# Antibody Fv variants against a DMP19 C-terminal domain-containing protein

The target was the DNA mimic protein DMP19 C-terminal domain-containing protein from Bacillota.

Target sequence: MKVLVKKEKMENNEYYLWNRFIECLLNEEFGDDLSRIQKVAKHCFWYDAEMNSGGHSGYFECYSDENFDEIEKSLVNIGAEEYAKNFKIAIETGEKDDYIITDDKFGELTPVLTDIIRTYVMDNINEFFIIVG

Starting Fv, numbered sequentially along each chain: VH: QVQLQQSGPRLVRPSQTLSLTCAISGDSVSSSNLAWSWIRQSPSRGLEWLGRTYYQNSWRNDYAVSVKSRITVNPDTSRNQFTLQLNSVTPEDTALYYCARADIYRGGGAFEYWGQGTLVTVSS VL: QSALTQPASVSGSPGQSITISCTGTSSDGRGFLGVTWYQQHPDKAPKVLLYYNSKRASGVSSRFSGSKSGNTASLTISGLQAEDQADYHCSSITIFGTMVFGGGTKLTVL

The two are predicted to dock like this:
């Protein structure tokens, strides 16, 4: 489902919608039946969050029950193709070196994944929010 | 060998700005994989992370909600150091202050390197 | 925002095992990512014991082990020794990129 946002809250805070998106994911405010675009954004956001805290080993430990093909496709869908390629290598062979190569690659890629996710959310803002006022 | 050396005043009066410096040797403040934090410890609050600075395509900052309106953490690449400024201090800001380094991508945000600590007293 | 709750104190005798808990207070566990455990002796900076819930830092004894289940992480110290008497802290990173610490646990070895 979409979340109501007052237009006046967006003035003087260019990050309001991005922070609101993060809060909505944390509190499950988009509901249980996510749209395709909402699901893609959710998948990429949590992958990025774990990569910035614990790398691939941390992500796989915490999200061992996820469909990794769907995560890879979600990264492609937001335009993060080099991140998707690196994720696939991490799945297939990353455990052999405790993810050192794929974690280092994640840190080298530009733009940072967070910025790609933010762009995707902002380009699809009407799939997340209903702006009123 | 990575070392973090702290400096700054140990007595600050209420309403003033607390300023501390952390000098880095054996590493670079601008290293893209590393984050540089300030952490304080008091008997009543325990360990409390205050904020960090790090370089990821540009300089970035994250601050604890409790101090976000009063804190600034700045890198100084020319001196290979980073600083804490905490404005409008009160006696509740009395604590042992540490600087610390963590790897952004590995170690789960663990702080492996710590400065020696600076006990700062806020008192009139 | 999320807080990490630890017991204020625990105690044990030499040779025994003890467990220290670290529980997130958020409505879900997602603001409670990988957990780091620190040991702190008096007048010293904290020292990393475990990161990513269960991975031991270099040079840390296998007597220290960790796990996480749901919203609770656990540090277990087996074969207690006198030098294990210290303060123990957990920490984690929030989804907003901020760090949080637990309130700390004082371990007394009797």
């Amino acid at each position: 489902m979409k979340v109501l946002v007052k237009k006046e809250k967006m003035e003087n805070n260019e990050y309001y919608l991005w922070n609101r998106f993060i809060e909505c994911l944390l509190n499950e405010e988009f509901g249980d039946d996510l749209s395709r675009i909402q699901k893609v954004a959710k998948h990429c956001f949590w992958y990025d969050a774990e990569m910035n805290s614990g790398g691939h080993s941390g992500y796989f430990e915490c999200y061992s029950d996820e469909n990794f093909d769907e995560i890879e496709k979600s990264l492609v869908n937001i335009g993060a193709e080099e991140y998707a390629k690196n994720f696939k290598i991490a799945i297939e062979t990353g455990e052999k070196d405790d993810y050192i190569i794929t974690d280092d690659k994640f840190g080298e890629l530009t733009p940072v994944l967070t910025d790609i996710i933010r762009t995707y959310v902002m380009d699809n803002i009407n799939e997340f929010f209903i702006i009123v006022g | 060998q990575v070392q973090l050396q702290q400096s700054g005043p140990r007595l600050v009066r209420p309403s003033q700005t607390l300023s501390l410096t952390c000098a880095i040797s054996g590493d670079s403040v601008s290293s893209s994989n590393l984050a540089w934090s300030w952490i304080r410890q008091s008997p009543s609050r325990g360990l409390e992370w205050l904020g960090r600075t790090y370089y990821q395509n540009s300089w970035r900052n994250d601050y604890a909600v409790s101090v976000k309106s009063r804190i600034t953490v700045n890198p100084d690449t020319s001196r290979n150091q980073f600083t804490l400024q905490l404005n409008s201090v009160t006696p509740e800001d009395t604590a042992l202050y540490y600087c610390a380094r963590a790897d952004i991508y590995r170690g789960g945000g663990a702080f492996e390197y710590w400065g020696q600590g600076t006990l700062v007293t806020v008192s009139s | 925002q999320s807080a990490l709750t630890q017991p204020a104190s625990v105690s044990g005798s030499p040779g025994q095992s003890i467990t220290i808990s670290c529980t997130g207070t958020s409505s879900d566990g997602r603001g409670f990512l990988g957990v780091t455990w620190y040991q702190q002796h008096p007048d010293k900076a904290p020292k990393v014991l475990l990161y990513y819930n269960s991975k031991r830092a270099s040079g840390v004894s296998s007597r220290f082990s960790g796990s996480k289940s749901g919203n609770t992480a656990s540090l277990t110290i087996s074969g207690l020794q006198a030098e294990d008497q210290a303060d123990y802290h957990c920490s984690s990173i929030t989804i907003f990129g901020t760090m949080v610490f637990g309130g700390g646990t004082k371990l007394t070895v009797l």

All structures and binding outcomes here were computed rather than measured.

## The heavy chain around target S53 and D115

Step 1 was H:D103W in CDR-H3 (H: and L: mark the binder's heavy and light chains, and target residues have no prefix). The aspartate had no consistent contact with the target. When the mutation went in, what we saw was tighter predicted binding, and this variant became the parent, the best design so far and the basis for the next step.

The tryptophan made no lasting contact either, but hydrogen bonds appeared elsewhere. H:N57 bonded to the backbone of V112, and the backbones of H:R106 and H:G107 bonded to that of S53. The effect was probably indirect, with the larger, uncharged side chain changing how the loops sat against the target.

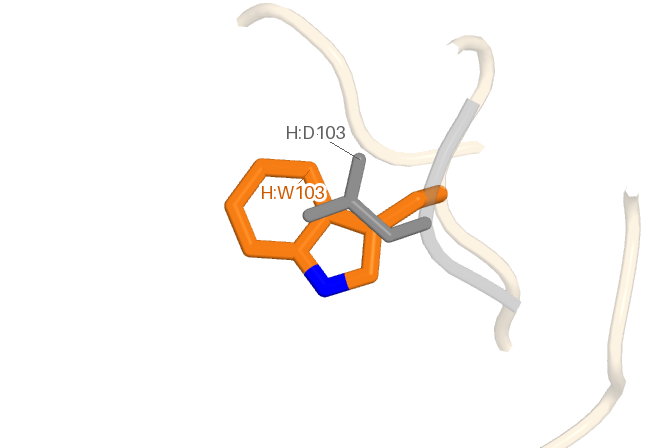
H:D103W, with the old side chain in gray and the new one in orange; target residues, blue in close-ups, are too distant to be drawn here. Each close-up shows one of several predicted models, with close polar atoms joined by dashes; some don't hold up in repeat predictions, and the text doesn't count them.

Step 2 was H:R60V in CDR-H2, where the arginine formed a salt bridge with D115. Carrying valine, the binder was predicted to be severely impaired relative to the parent. The complex could not be modelled with confidence, so there were no new contacts to inspect. A short, neutral side chain cannot replace an ion pair, which is the likely explanation.

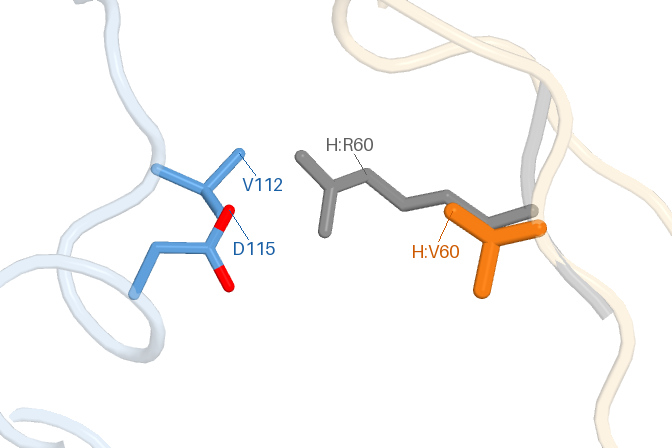
H:R60V beside target V112 and D115.

## CDR-L1 and the heavy-chain periphery

Step 3 was L:L33Y, at a CDR-L1 leucine that rested against A49 and S53. With tyrosine on the binder, predicted binding was sharply down on the parent. No reliable binding geometry emerged. Both target residues are small and lie in a helix, so the leucine probably sat close to the helix backbone, with little room for a long, rigid ring.

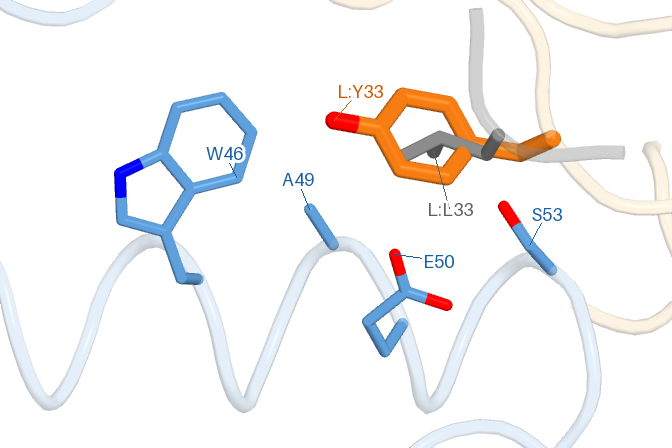
L:L33Y with target W46, A49, E50 and S53.

Step 4 was L:G34A, at the neighbouring glycine, which only grazed S53. Introducing alanine gave much looser predicted binding. This variant also lacked a trustworthy pose, and so faint a contact does not explain the drop. There may have been no space for a methyl group, or the loop may have needed backbone angles that only glycine adopts easily.

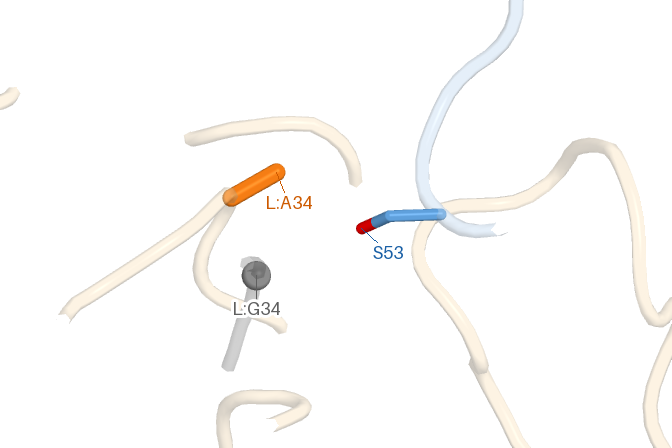
L:G34A next to target S53.

Step 5 was H:N33R + H:I104G. The CDR-H1 asparagine lightly brushed G107, and the CDR-H3 isoleucine just reached N52. Carrying both mutations, the binder fell far behind the parent in computed binding. Its placement on the target was uncertain, and the two effects cannot be separated. Arginine might have crowded the edge of the interface, while glycine might have left CDR-H3 too flexible.

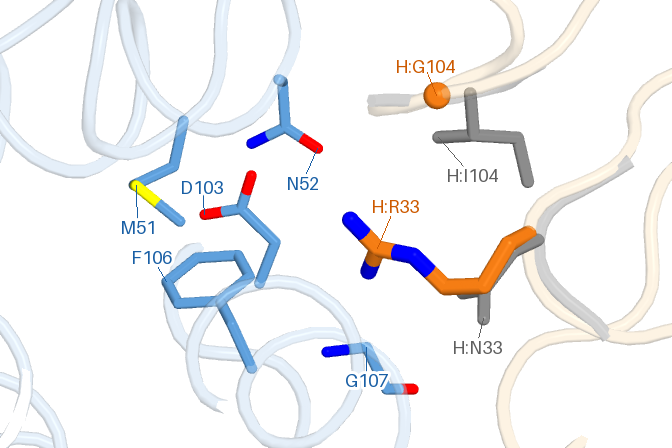
H:N33R + H:I104G laid onto the parent's pose, near target M51, N52, D103, F106 and G107.

Step 6 was H:N33S + L:R30G, replacing residues in marginal contact with G107 and L26, respectively. With this pair, modelled binding was far below the parent's. There was no dependable structure to interpret. Steps 5 and 6 both replaced H:N33, but each also put a glycine into another loop, so neither established that the asparagine itself was needed.

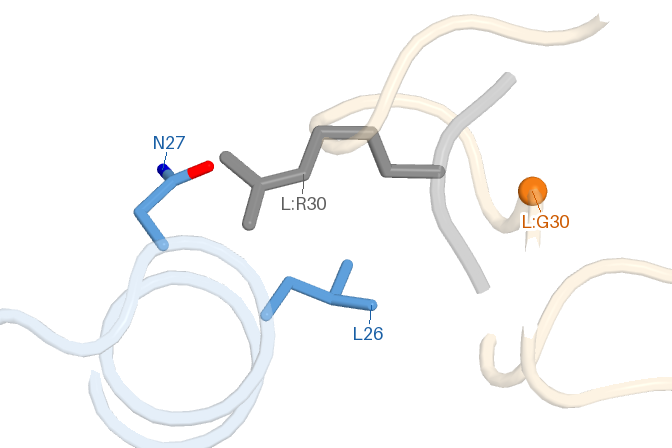
The L:R30G half of the pair, with target L26 and N27.

## CDR-H2 and CDR-H3 against target D115, T110 and N52

Step 7 was H:R60F, again replacing the arginine paired with D115. When phenylalanine was introduced, the prediction was much looser binding than the parent's. As with valine, no convincing pose was found. A small and a large hydrophobic residue had now both fared badly, suggesting that the position depended on arginine's charge and reach more than on bulk.

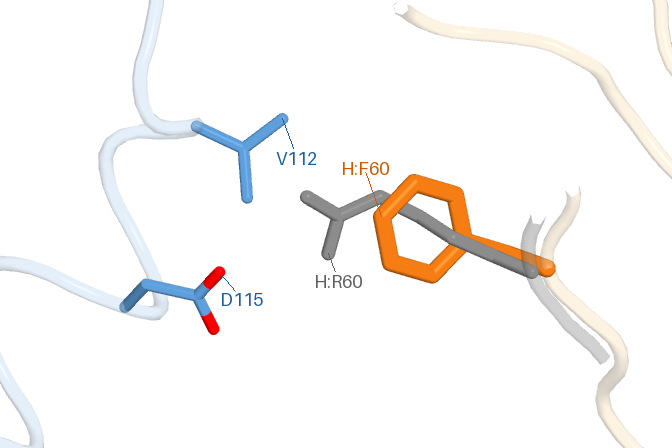
H:R60F beside target V112 and D115.

Step 8 was H:N57F + H:Y105H, made on a parent that still carried only H:D103W. H:N57 lay against T110 and hydrogen bonded to the backbone of V112, while H:Y105 leaned on N52. Carrying the pair, the binder was improved in predicted binding and became the new parent.

H:F57 kept the T110 contact but gave up the hydrogen bond. H:H105 formed hydrogen bonds to N52 and the backbone of M51, and settled against F106 and G107. Elsewhere, H:Q56 lost touch with V112, and the backbone bonds from H:R106 and H:G107 to S53 disappeared. The histidine's polar contacts plausibly outweighed those losses, although this step alone could not assign credit to either mutation.

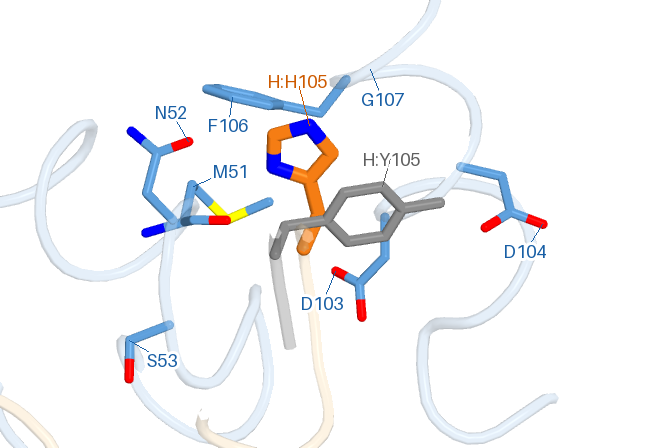
H:Y105H among target residues including M51, N52, F106 and G107.

Step 9 was H:H105Y, which restored tyrosine while keeping H:F57. It removed the histidine that bonded to M51 and N52 and touched F106 and G107. With tyrosine back, predicted binding was steeply down against the parent. The variant could not be placed reliably, but the comparison did isolate this position: alongside H:F57, histidine was strongly preferred. Its compact ring probably put nitrogen atoms where tyrosine had no hydrogen-bonding group to offer.

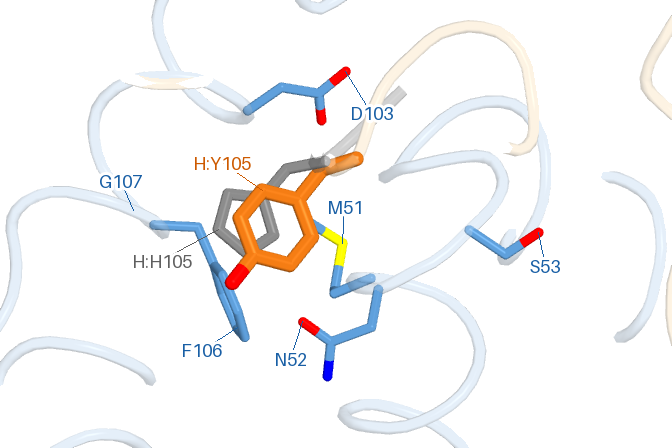
H:H105Y laid onto the parent's pose, with target M51, N52, S53, D103, F106 and G107.

Step 10 was H:H105I, exchanging the same hydrogen-bonded histidine for an aliphatic residue. When isoleucine went in, we saw looser predicted binding, so histidine stayed.

Isoleucine fitted against M51, N52 and F106 but made no hydrogen bonds. New contacts from H:Q56 and H:F57 to V112, and from H:R106 to target D103, did not compensate. Taken with the tyrosine result, this suggests a site that rewarded both modest size and well-placed polar atoms, of which isoleucine supplied only the first.

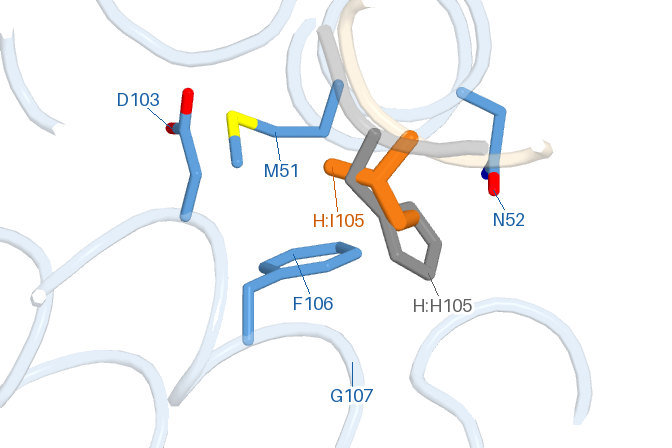
H:H105I with target M51, N52, D103, F106 and G107.

## CDR-L3 at the hydrophobic patch

Step 11 was L:I95V. The isoleucine sat on a nonpolar patch formed by I22, L26, F45 and W46. Carrying valine, the binder was predicted to bind better than the parent, and the mutation was carried forward.

Valine retained I22, L26 and W46 and no longer reached F45. The contacts alone do not explain the gain. Being one carbon smaller while keeping the same branching near the backbone, valine may have eased a slightly crowded fit.

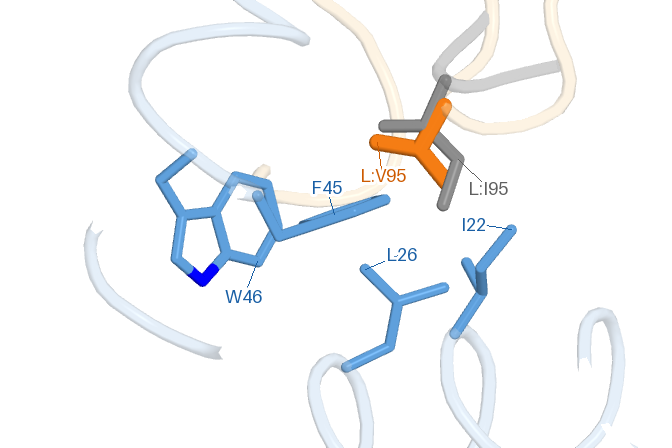
L:I95V against target I22, L26, F45 and W46.

## Contacts with target T110, D104 and I22

Step 12 was H:F57Y in CDR-H2, where the phenylalanine now lay along E108, L109 and T110. With the added hydroxyl, computed binding was up on the parent, and this variant took its place.

Tyrosine kept only the T110 contact and showed no new hydrogen bond, so the reason is unclear. A more polar ring may simply have suited a partly exposed position.

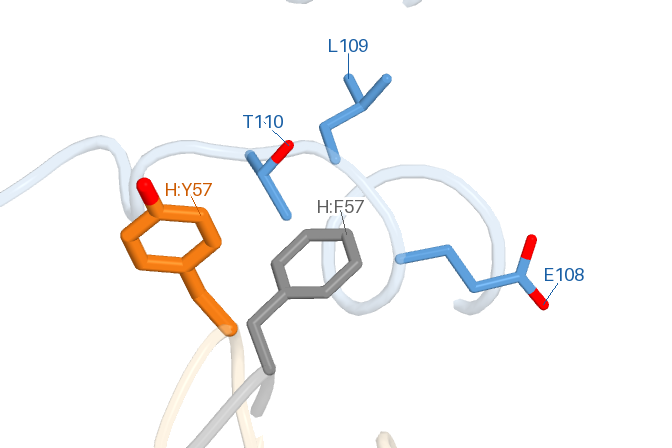
H:F57Y alongside target E108, L109 and T110.

Step 13 was H:R106Q in CDR-H3, at the arginine that formed a salt bridge with target D104. Introducing glutamine led to much looser predicted binding, and the parent was retained.

Glutamine still hydrogen bonded to D104, but without the attraction of opposite charges. H:H105 also lost its bond to the M51 backbone, L:L33 traded its backbone hydrogen bond to S53 for simple packing, and H:N33 came against G107. The salt bridge therefore probably did two jobs, contributing directly and holding the neighbouring polar contacts in register.

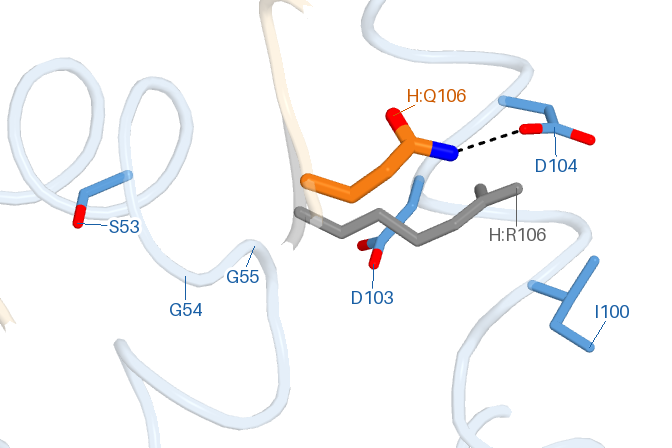
H:R106Q with target S53, G54, G55, I100, D103 and D104.

Step 14 was L:F96G in CDR-L3, removing a ring that covered N19 and I22. Carrying glycine, the binder was impaired in predicted binding relative to the parent, so phenylalanine was kept.

Glycine had no stable contact with the target. The hydrogen bonds from L:L33 to S53 and from L:Y52 to the G58 backbone were lost, as was the contact between H:R60 and V112. New packing of H:R106 against I100 and L:L33 against S53 did not make up for this. The ring likely both buried nonpolar surface and steadied the orientation of the Fv.

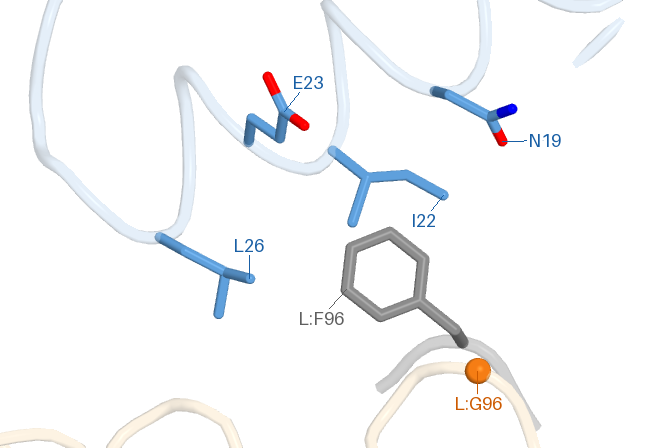
L:F96G with target N19, I22, E23 and L26.

## The whole interface

The best design came from step 12. It differed from the start by H:N57Y + H:D103W + H:Y105H + L:I95V, and it had far better predicted binding and a confidently modelled interface.

Final sequence: VH: QVQLQQSGPRLVRPSQTLSLTCAISGDSVSSSNLAWSWIRQSPSRGLEWLGRTYYQYSWRNDYAVSVKSRITVNPDTSRNQFTLQLNSVTPEDTALYYCARAWIHRGGGAFEYWGQGTLVTVSS VL: QSALTQPASVSGSPGQSITISCTGTSSDGRGFLGVTWYQQHPDKAPKVLLYYNSKRASGVSSRFSGSKSGNTASLTISGLQAEDQADYHCSSITVFGTMVFGGGTKLTVL

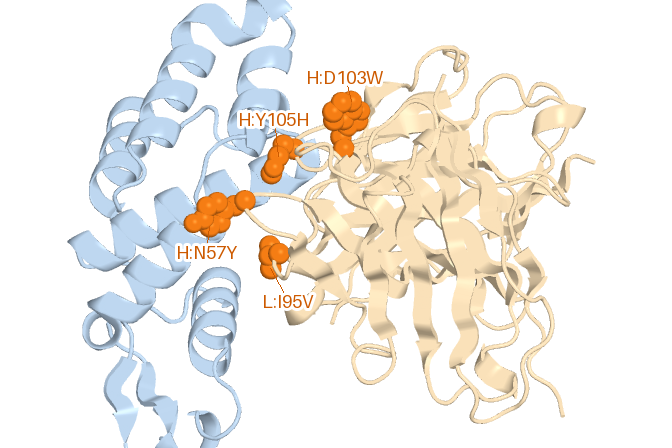
The final complex, with the target in pale blue, the binder in pale orange and the side chains that differ from the start as orange spheres.

On the heavy chain, the predictions favored two charged anchors, H:R60 against D115 and H:R106 against D104, together with the compact, hydrogen-bonding ring of H:H105 at M51 and N52. They also preferred H:Y57 beside T110, and H:W103, which seemed to act indirectly.

On the light chain, they favored hydrophobic residues of matching size: L:V95 on I22, L26 and W46, L:F96 on N19 and I22, and L:L33 on A49, with L:G34 next to it. The final model also had hydrogen bonds from H:G108 to S53, L:Y52 to E50 and G58, and L:K55 to S57, though those binder positions were never varied.

The changes to avoid, by these predictions, were neutralizing either arginine anchor, replacing H:H105 with a larger or nonpolar residue, enlarging L:L33 or L:G34, and stripping the ring from L:F96.